# Mutating a minibinder against a nucleotidyltransferase domain

A tryptophan, with its broad aromatic ring, stands out among the charged and aliphatic residues of this binding site. The target is a polymerase beta nucleotidyltransferase domain-containing protein from Alphaproteobacteria, and its partner is a 92-residue minibinder. All structures and all gains or losses in binding are computed predictions, unconfirmed by measurement.

Target sequence: MTVWLRAAMAGATANLQTAFLFGSAIDPKAVARDIDIVLVTKEGAGEKGWHAIRDWRDRLAVDFEERFHMPLSAMVVTPSEWAEIDGVVVREREVLI

Starting binder: SKEREKQVEEAVDILEGAPPESEPVFLLNLLDSYIEAKQSGNEIVYFAGLELELDVFLEVINKFIEIYKKEGDERLDKMIKIVEKRLERARQ

This is the structural model for those sequences.
Amino acid sequence: MTVWLRAAMAGATANLQTAFLFGSAIDPKAVARDIDIVLVTKEGAGEKGWHAIRDWRDRLAVDFEERFHMPLSAMVVTPSEWAEIDGVVVREREVLI
Amino acid sequence: SKEREKQVEEAVDILEGAPPESEPVFLLNLLDSYIEAKQSGNEIVYFAGLELELDVFLEVINKFIEIYKKEGDERLDKMIKIVEKRLERARQ
């Protein structure tokens, strides 16, 4: 699962600053119902970069669910928005890129 | 109107029963679907098997903001702030 997700990030590296797996998926005591990821865009990605990331994310979610039979819950944030949620919304995490 | 209000309430009920998704991610994805439709000039938003007029969908988003504000969860408060800022920019 994580190996597959890390490999998938190669298709988005031009538009992403970083990406993290978080939530119940990384808690060994939790029963994961979906897989939570946060995608942080690069500074100055613009409208074009934003659309590219959203399209890629939507395709990733379809491919993930087909492969693993679990929903992928992916949110896309800017670096300034990430600064607001880092350590609050997303605490424990695994680096995807 | 009463019909619009019932339509909004029905949509909220359906979405609360939708497949599992974390509340912070769900709220932001609702907003993204609205913004995408608005930027594309679409009058209809398709989300989680629902088909809603654009302004009805916005009212659904506002209802979830209200619901999540009442939870008193710091995570949701941060996401609401992001959502409200994006909505304000979209009005311009």
């Amino acid at each position: 699962m994580t190996v597959w997700l890390r490999a998938a990030m190669a298709g988005a590296t031009a538009n992403l600053q970083t990406a993290f797996l978080f939530g119940s998926a990384i808690d060994p005591k939790a029963v994961a119902r979906d897989i939570d990821i946060v995608l942080v865009t690069k500074e100055g990605a613009g409208e074009k970069g934003w659309h590219a990331i959203r399209d890629w994310r939507d395709r990733l979610a379809v491919d993930f669910e087909e492969r693993f039979h679990m929903p992928l819950s992916a949110m896309v944030v800017t670096p300034s928005e990430w600064a607001e949620i880092d350590g609050v919304v997303v605490r424990e995490r695994e680096v995807l890129i | 109107s009463k019909e619009r209000e019932k339509q909004v309430e029905e949509a909220v009920d359906i979405l609360e029963g939708a497949p599992p998704e974390s509340e912070p991610v769900f709220l932001l994805n609702l907003l993204d679907s609205y913004i995408e439709a608005k930027q594309s000039g679409n009058e209809i938003v398709y989300f989680a098997g629902l088909e809603l007029e654009l302004d009805v969908f916005l009212e659904v988003i506002n209802k979830f903001i209200e619901i999540y504000k009442k939870e008193g969860d710091e995570r949701l408060d941060k996401m609401i702030k992001i959502v409200e800022k994006r909505l304000e920019r979209a009005r311009q």

Mutations are always in the binder. Each mutant is built on and compared with the working design, the best so far, which is initially the starting binder.

## 1. E21Q + D32Q + R86Q

What happens when three charged residues become glutamine?

Result: The mutant is predicted to be severely damaging, and no reliable complex emerges. Beforehand, loop residue Glu21 hydrogen-bonds through the backbone to target Asp34, while Asp32 on helix 2 only grazes the target. Arg86 on helix 4 lies against target Trp50, hydrogen-bonds to the Val76 backbone and forms a salt bridge with Glu81. Its loss is a plausible cause, though untested alone.

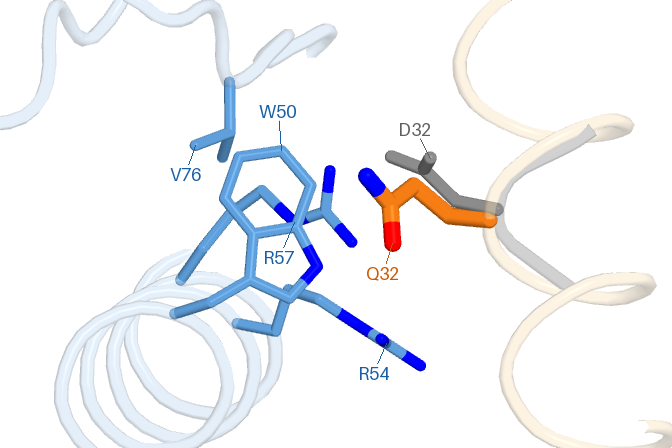
D32Q near target Trp50, Arg54 and Arg57, with the old side chain gray, the new one orange and target residues blue. The close-ups each come from a single predicted structure, whose polar contacts are dashed; the discussion ignores those that don't recur across predictions.

## 2. V25E + E36D + R86S

Can helix 2 take a new acid and a shorter one while position 86 shrinks?

Result: The combination is predicted to be damaging, and the binder shifts. Val25 rests on the target's Ser73–Met75 strand, whereas Glu25 sits near target Asp34, which probably repels it. Binder Asp36 keeps the salt bridge to target Arg54 but approaches Asp58. Ser86 retains only the contact with target Trp50.

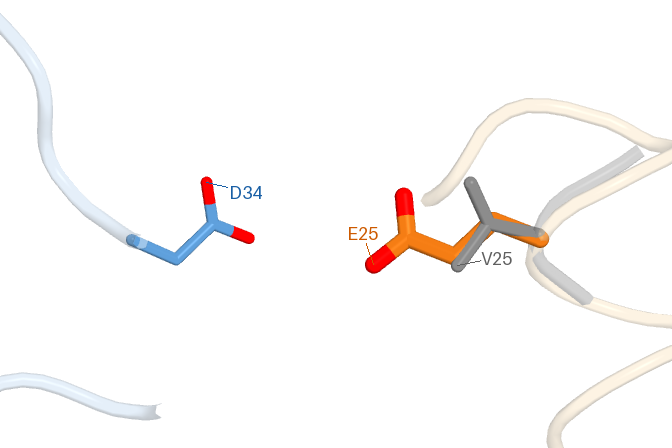
V25E beside target Asp34.

## 3. P20I + D32Y

Is there room for larger side chains at positions 20 and 32?

Result: Predicted to be severely damaging, this pair yields no dependable pose. Binder Pro20 only brushes the target's loops near Asp34 and Pro71, and Asp32 is similarly close to Arg54. Such faint contacts explain little, though lost loop rigidity or crowding by tyrosine could contribute.

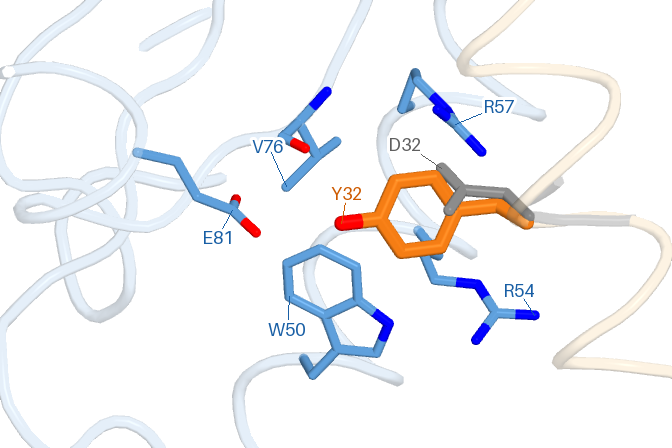
D32Y near target Trp50, Arg54 and Arg57.

## 4. E21K + L28S

How do a charge reversal in the loop and a serine on helix 2 fare?

Result: The prediction is severely damaging. Lys21 loses glutamate's backbone hydrogen bond to target Asp34 and its contact with Ser73. Ser28 still touches target Met75 but offers less nonpolar surface than leucine. Binder Lys78 also loses its salt bridge to target Glu84.

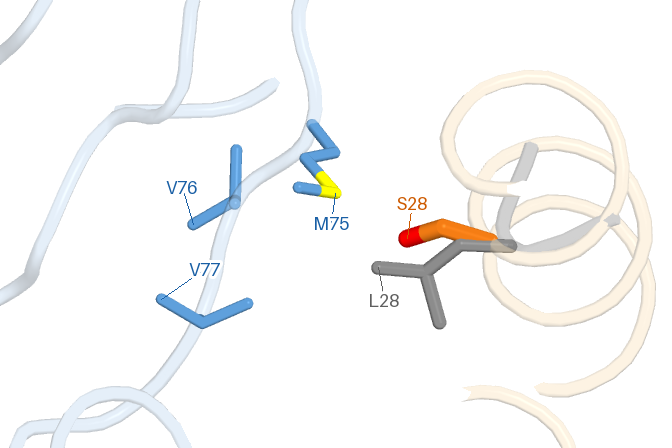
L28S beside target Met75, Val76 and Val77.

## 5. P20S + S22R

What follows when the loop trades proline for serine and serine for arginine?

Result: These mutations are predicted to be damaging. Binder Ser22 hydrogen-bonds to target Asp36 and, through the backbone, to Asp34. Arg22 makes no lasting contact despite its complementary charge, so a short hydroxyl may fit better. Ser20 barely reaches target Asp34, and binder Glu23 ends up near the like-charged target Asp36.

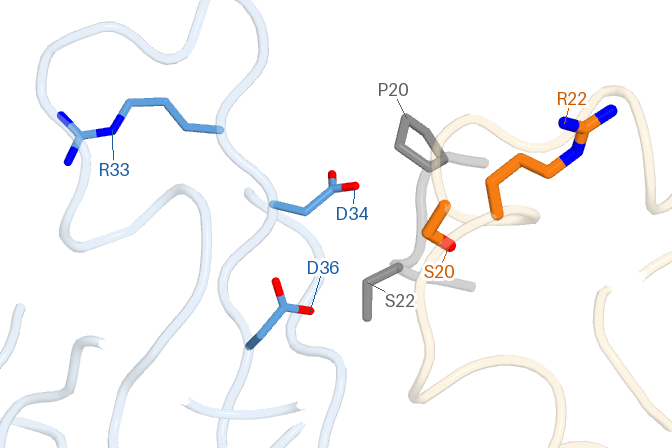
P20S + S22R near target Arg33, Asp34 and Asp36.

## 6. P19S + E21A + L31A

What do smaller side chains at positions 19, 21 and 31 do?

Result: This mutant is predicted to be advantageous and becomes the working design. Positions 19 and 31 have no steady target contact before or after. Ala21 gives up glutamate's contacts, but binder Pro20 now settles against target Asp34, and Val25 reaches target Phe22. Removing an acid beside the target's Asp34 and Asp36 may help, although no mutation is isolated.

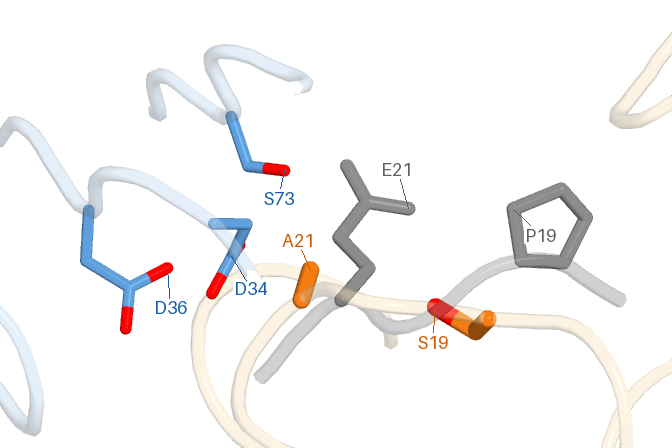
E21A + P19S near target Asp34, Asp36 and Ser73.

## 7. D32S + K78Q + R86Q

Can neutral polar residues stand in for three charged ones?

Result: The exchange is predicted to be severely damaging, with no credible binding pose. In the working design, binder Asp32 pairs with target Arg54, Lys78 with Glu84, and Arg86 with Glu81. Neutral side chains cannot form these salt bridges, and losing them together probably costs too much.

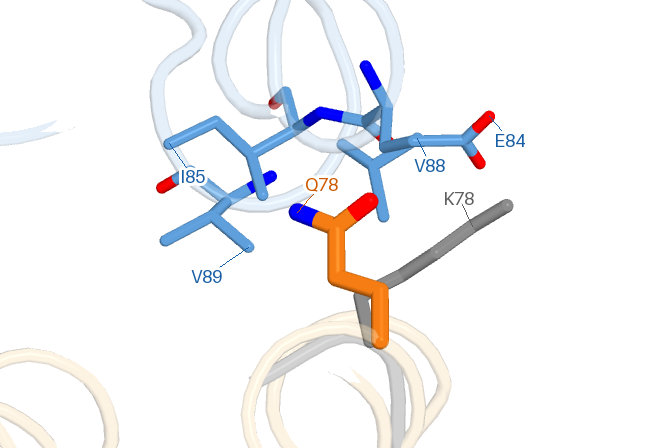
K78Q near target Glu84, Ile85, Val88 and Val89.

## 8. S22P + R86P

How does proline suit the loop and helix 4?

Result: The two prolines are predicted to be severely damaging and leave the pose uncertain. Pro22 lacks the hydroxyl with which serine can bond to target Asp36. Pro86 cannot reproduce arginine's reach to target Trp50, Val76 and Glu81, and may distort the helix.

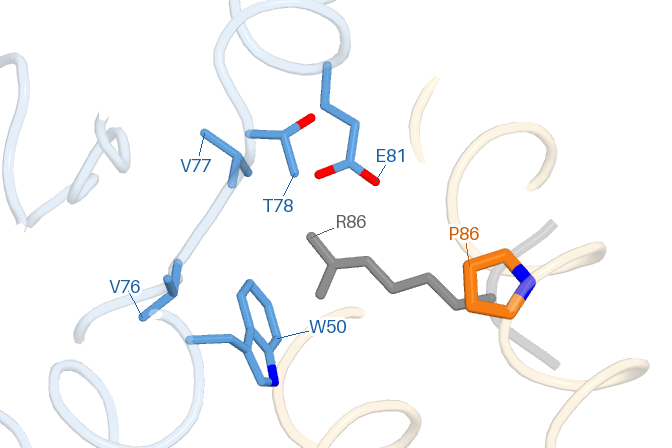
R86P near target Trp50, Val76 and Glu81.

## 9. A21D + V25A + E74A

What comes of an acid at 21 with alanines at 25 and 74?

Result: The mutant is predicted to be tolerated, with essentially no change, and is not carried forward. Ala25 keeps only target Met75 among valine's partners, and binder Ala74 slips away from target Val88. New contacts may compensate: Asp21 hydrogen-bonds to target Ser73, and binder Ile35 and Glu36 meet target Trp50.

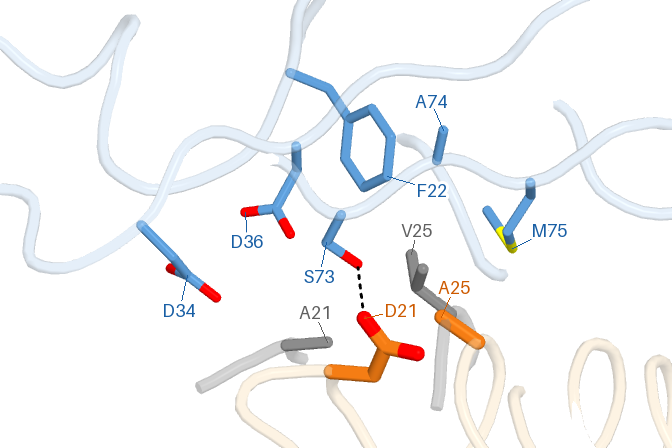
V25A + A21D near target Phe22, Asp34 and Ser73–Met75.

## 10. S22N + Q39S + I82S

Can three contact residues be exchanged for small polar ones?

Result: The changes are predicted to be severely damaging, and no convincing complex forms. In the working design, Ser22 hydrogen-bonds to target Asp36, Gln39 hydrogen-bonds to target His51, and Ile82 leans on target Glu81. Asparagine alters the bonding geometry and both new serines have less reach, so any could contribute.

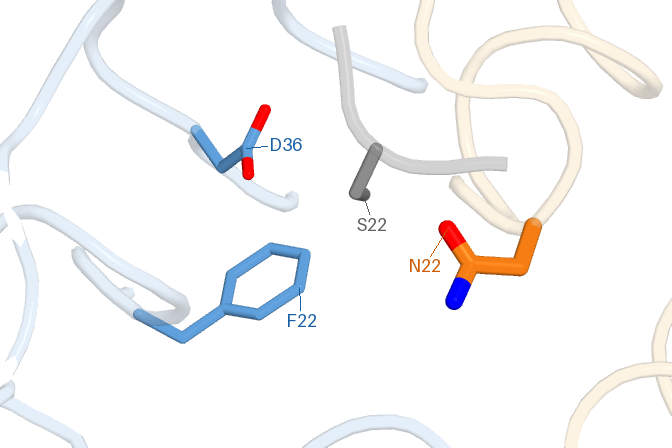
S22N near target Phe22 and Asp36.

## 11. P20Y + V25S + S33W

What do two aromatic rings and a serine at 25 bring?

Result: Together they are predicted to be damaging. Neither Tyr20 nor Trp33 finds a steady partner, and proline's fit against target Asp34 and Pro71 is lost. Ser25 touches only target Met75, as the tolerated Ala25 does, so its polarity or the accompanying mutations may matter more than its size.

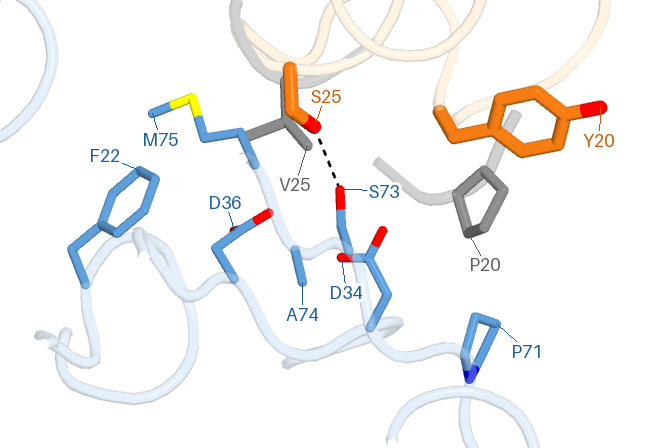
V25S + P20Y near target Phe22, Asp34, Pro71 and Met75.

## 12. L28T + N29L + R75E

How does swapping polarity on helix 2 combine with a charge reversal on helix 4?

Result: The predicted effect is damaging. Binder Asn29 hydrogen-bonds to target Arg57 and the Ala74 backbone, which leucine's side chain cannot do. Thr28 still meets target Met75, and binder Glu75 touches target Val88 as well as Val89. The missing hydrogen bonds are therefore a likely cause.

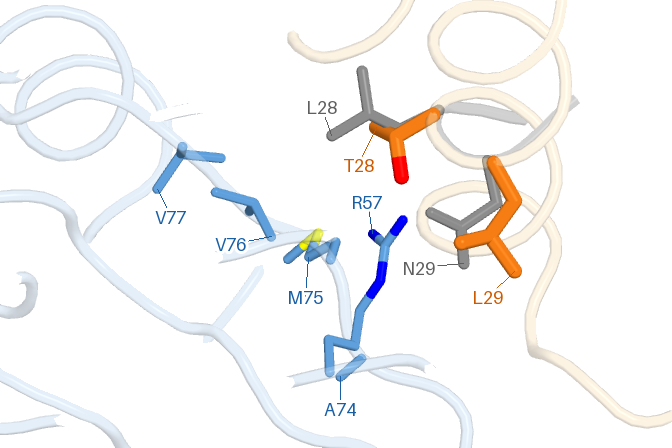
N29L + L28T near target Arg57, Ala74 and Met75.

## 13. P24F + V25I

What does extra nonpolar bulk on helix 2 do?

Result: The larger pair is predicted to be damaging. Phe24 contacts target Val89 as proline does, and Ile25 adds target Asp36 to valine's partners. However, binder Ser22 loses its hydrogen bond to that aspartate, and Asn29 loses its bond to target Ala74. The bulk may displace these polar neighbors.

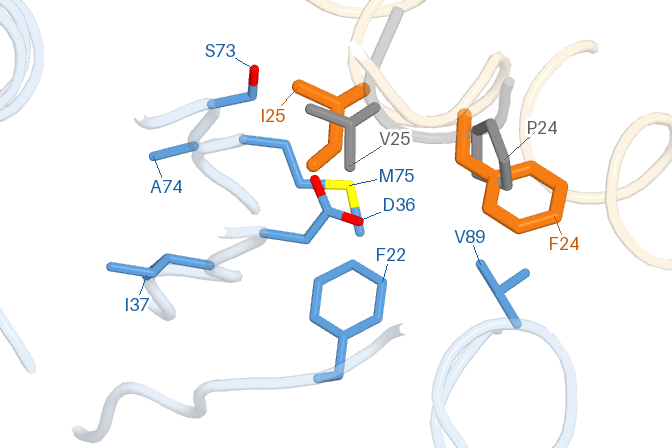
V25I + P24F near target Asp36, Ser73–Met75 and Val89.

## 14. A21P + R75V

How does the binder respond to another loop proline and a valine on helix 4?

Result: This mutant is predicted to be damaging. Pro21 gains contact with target Asp34, but binder Pro20 leaves Asp34 and Pro71, and Ser22 loses its bond to target Asp36. Binder Val75 preserves arginine's contact with target Val89, which suggests the trouble lies in the loop.

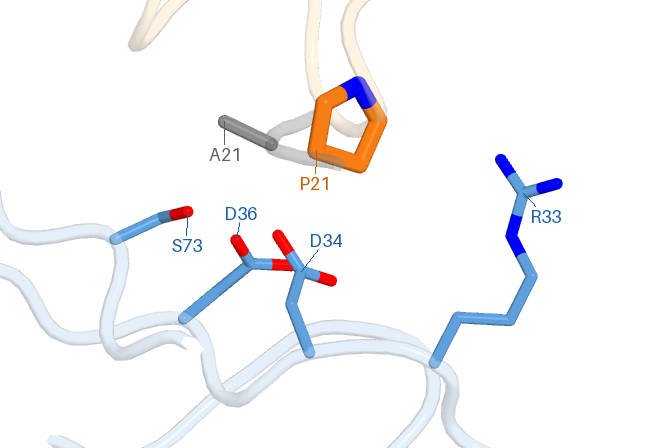
A21P near target Arg33, Asp34, Asp36 and Ser73.

## 15. E36D + K85R

Do substitutions that preserve charge make a difference?

Result: The pair is predicted to be advantageous and is adopted as the working design. Binder Asp36 keeps the salt bridge to target Arg54 without glutamate's close approach to target Asp55. Arg85 bridges to target Glu84, where Lys85 has no steady contact. These gains appear to outweigh the salt bridges lost by binder Asp32 and Lys78. E36D also occurs in mutant 2, so it is no guarantee by itself.

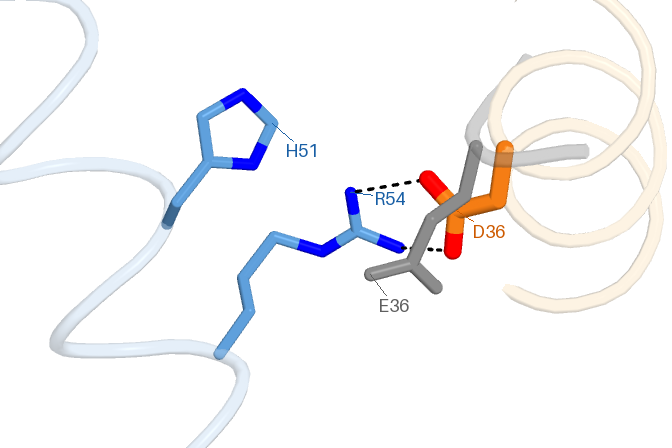
E36D beside target His51 and Arg54.

## 16. A21N + P24I

What happens with asparagine in the loop and isoleucine on helix 2?

Result: The outcome is predicted to be damaging. Asn21 meets target Arg33 and gains a backbone hydrogen bond to Asp34, while Ile24 reaches target Met75 as well as Val89. Binder Pro20 loses target Pro71, but the contacts do not readily explain the decline.

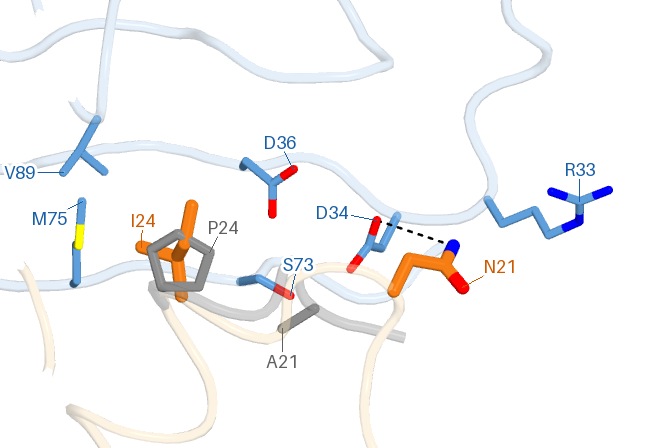
A21N + P24I near target Arg33, Asp34, Met75 and Val89.

## 17. P24N + F26A + R75S

Can smaller or more polar residues serve at 24, 26 and 75?

Result: The set is predicted to be damaging. Binder Asn24 and Ser75 both still touch target Val89, and position 26 has no steady target contact either way. Pro20 again loses target Pro71. The contacts offer little explanation, though removing Pro24 or Phe26 could alter the binder's own shape.

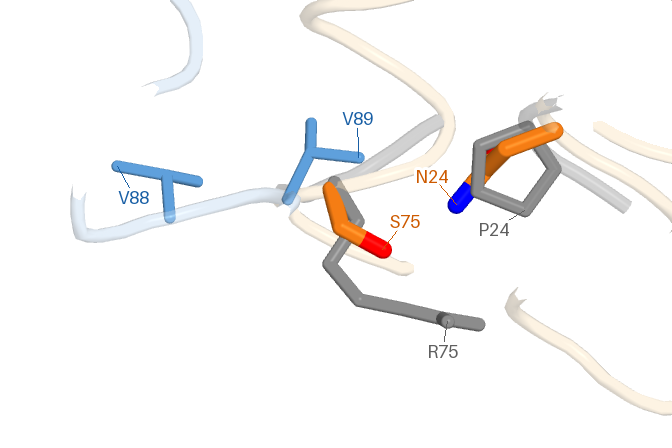
R75S + P24N near target Val88 and Val89.

## The final design

The best design overall is mutant 15, carrying P19S + E21A + L31A + E36D + K85R. It is predicted to bind better than the starting binder, with a confidently modelled interface.

Final binder: SKEREKQVEEAVDILEGASPASEPVFLLNLADSYIDAKQSGNEIVYFAGLELELDVFLEVINKFIEIYKKEGDERLDKMIKIVERRLERARQ

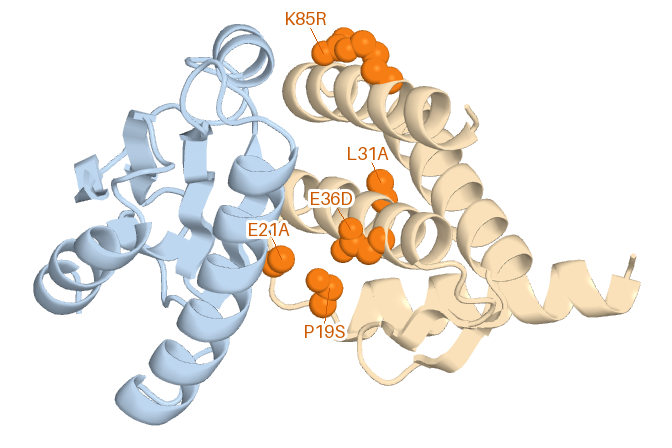
The final complex, with the target pale blue, the binder pale orange and side chains that differ from the start as orange spheres.

## What this target wants

Because the mutations come in groups, preferences at single positions are inferences. At the center, the predictions favor moderately sized nonpolar side chains: binder Val25 and Leu28 on the target's Ser73–Met75 strand, and Pro24 and Met79 against target Val89. Alongside them, binder Asn29 supplies an amide for target Arg57 and the Ala74 backbone.

Around that center, they favor complementary charges. Binder Asp36 pairs with target Arg54, which Asp32 also touches, and Arg85 pairs with target Glu84. Arg86 links target Trp50, Val76 and Glu81, with binder Ile82 also against Glu81. Every mutant replacing Arg86 is predicted to be damaging.

In the binder's loop, they favor Pro20 against target Asp34 and Pro71, a small residue such as alanine at 21, and serine at 22, although that serine has no steady contact in the final model.

The predictions discourage aromatic bulk at 20, 24 or 32, an acid at 25, less nonpolar surface at 28, and loss of hydrogen bonding at 29. Added contacts alone are a poor guide, since several mutants gain them and are still predicted to bind less well.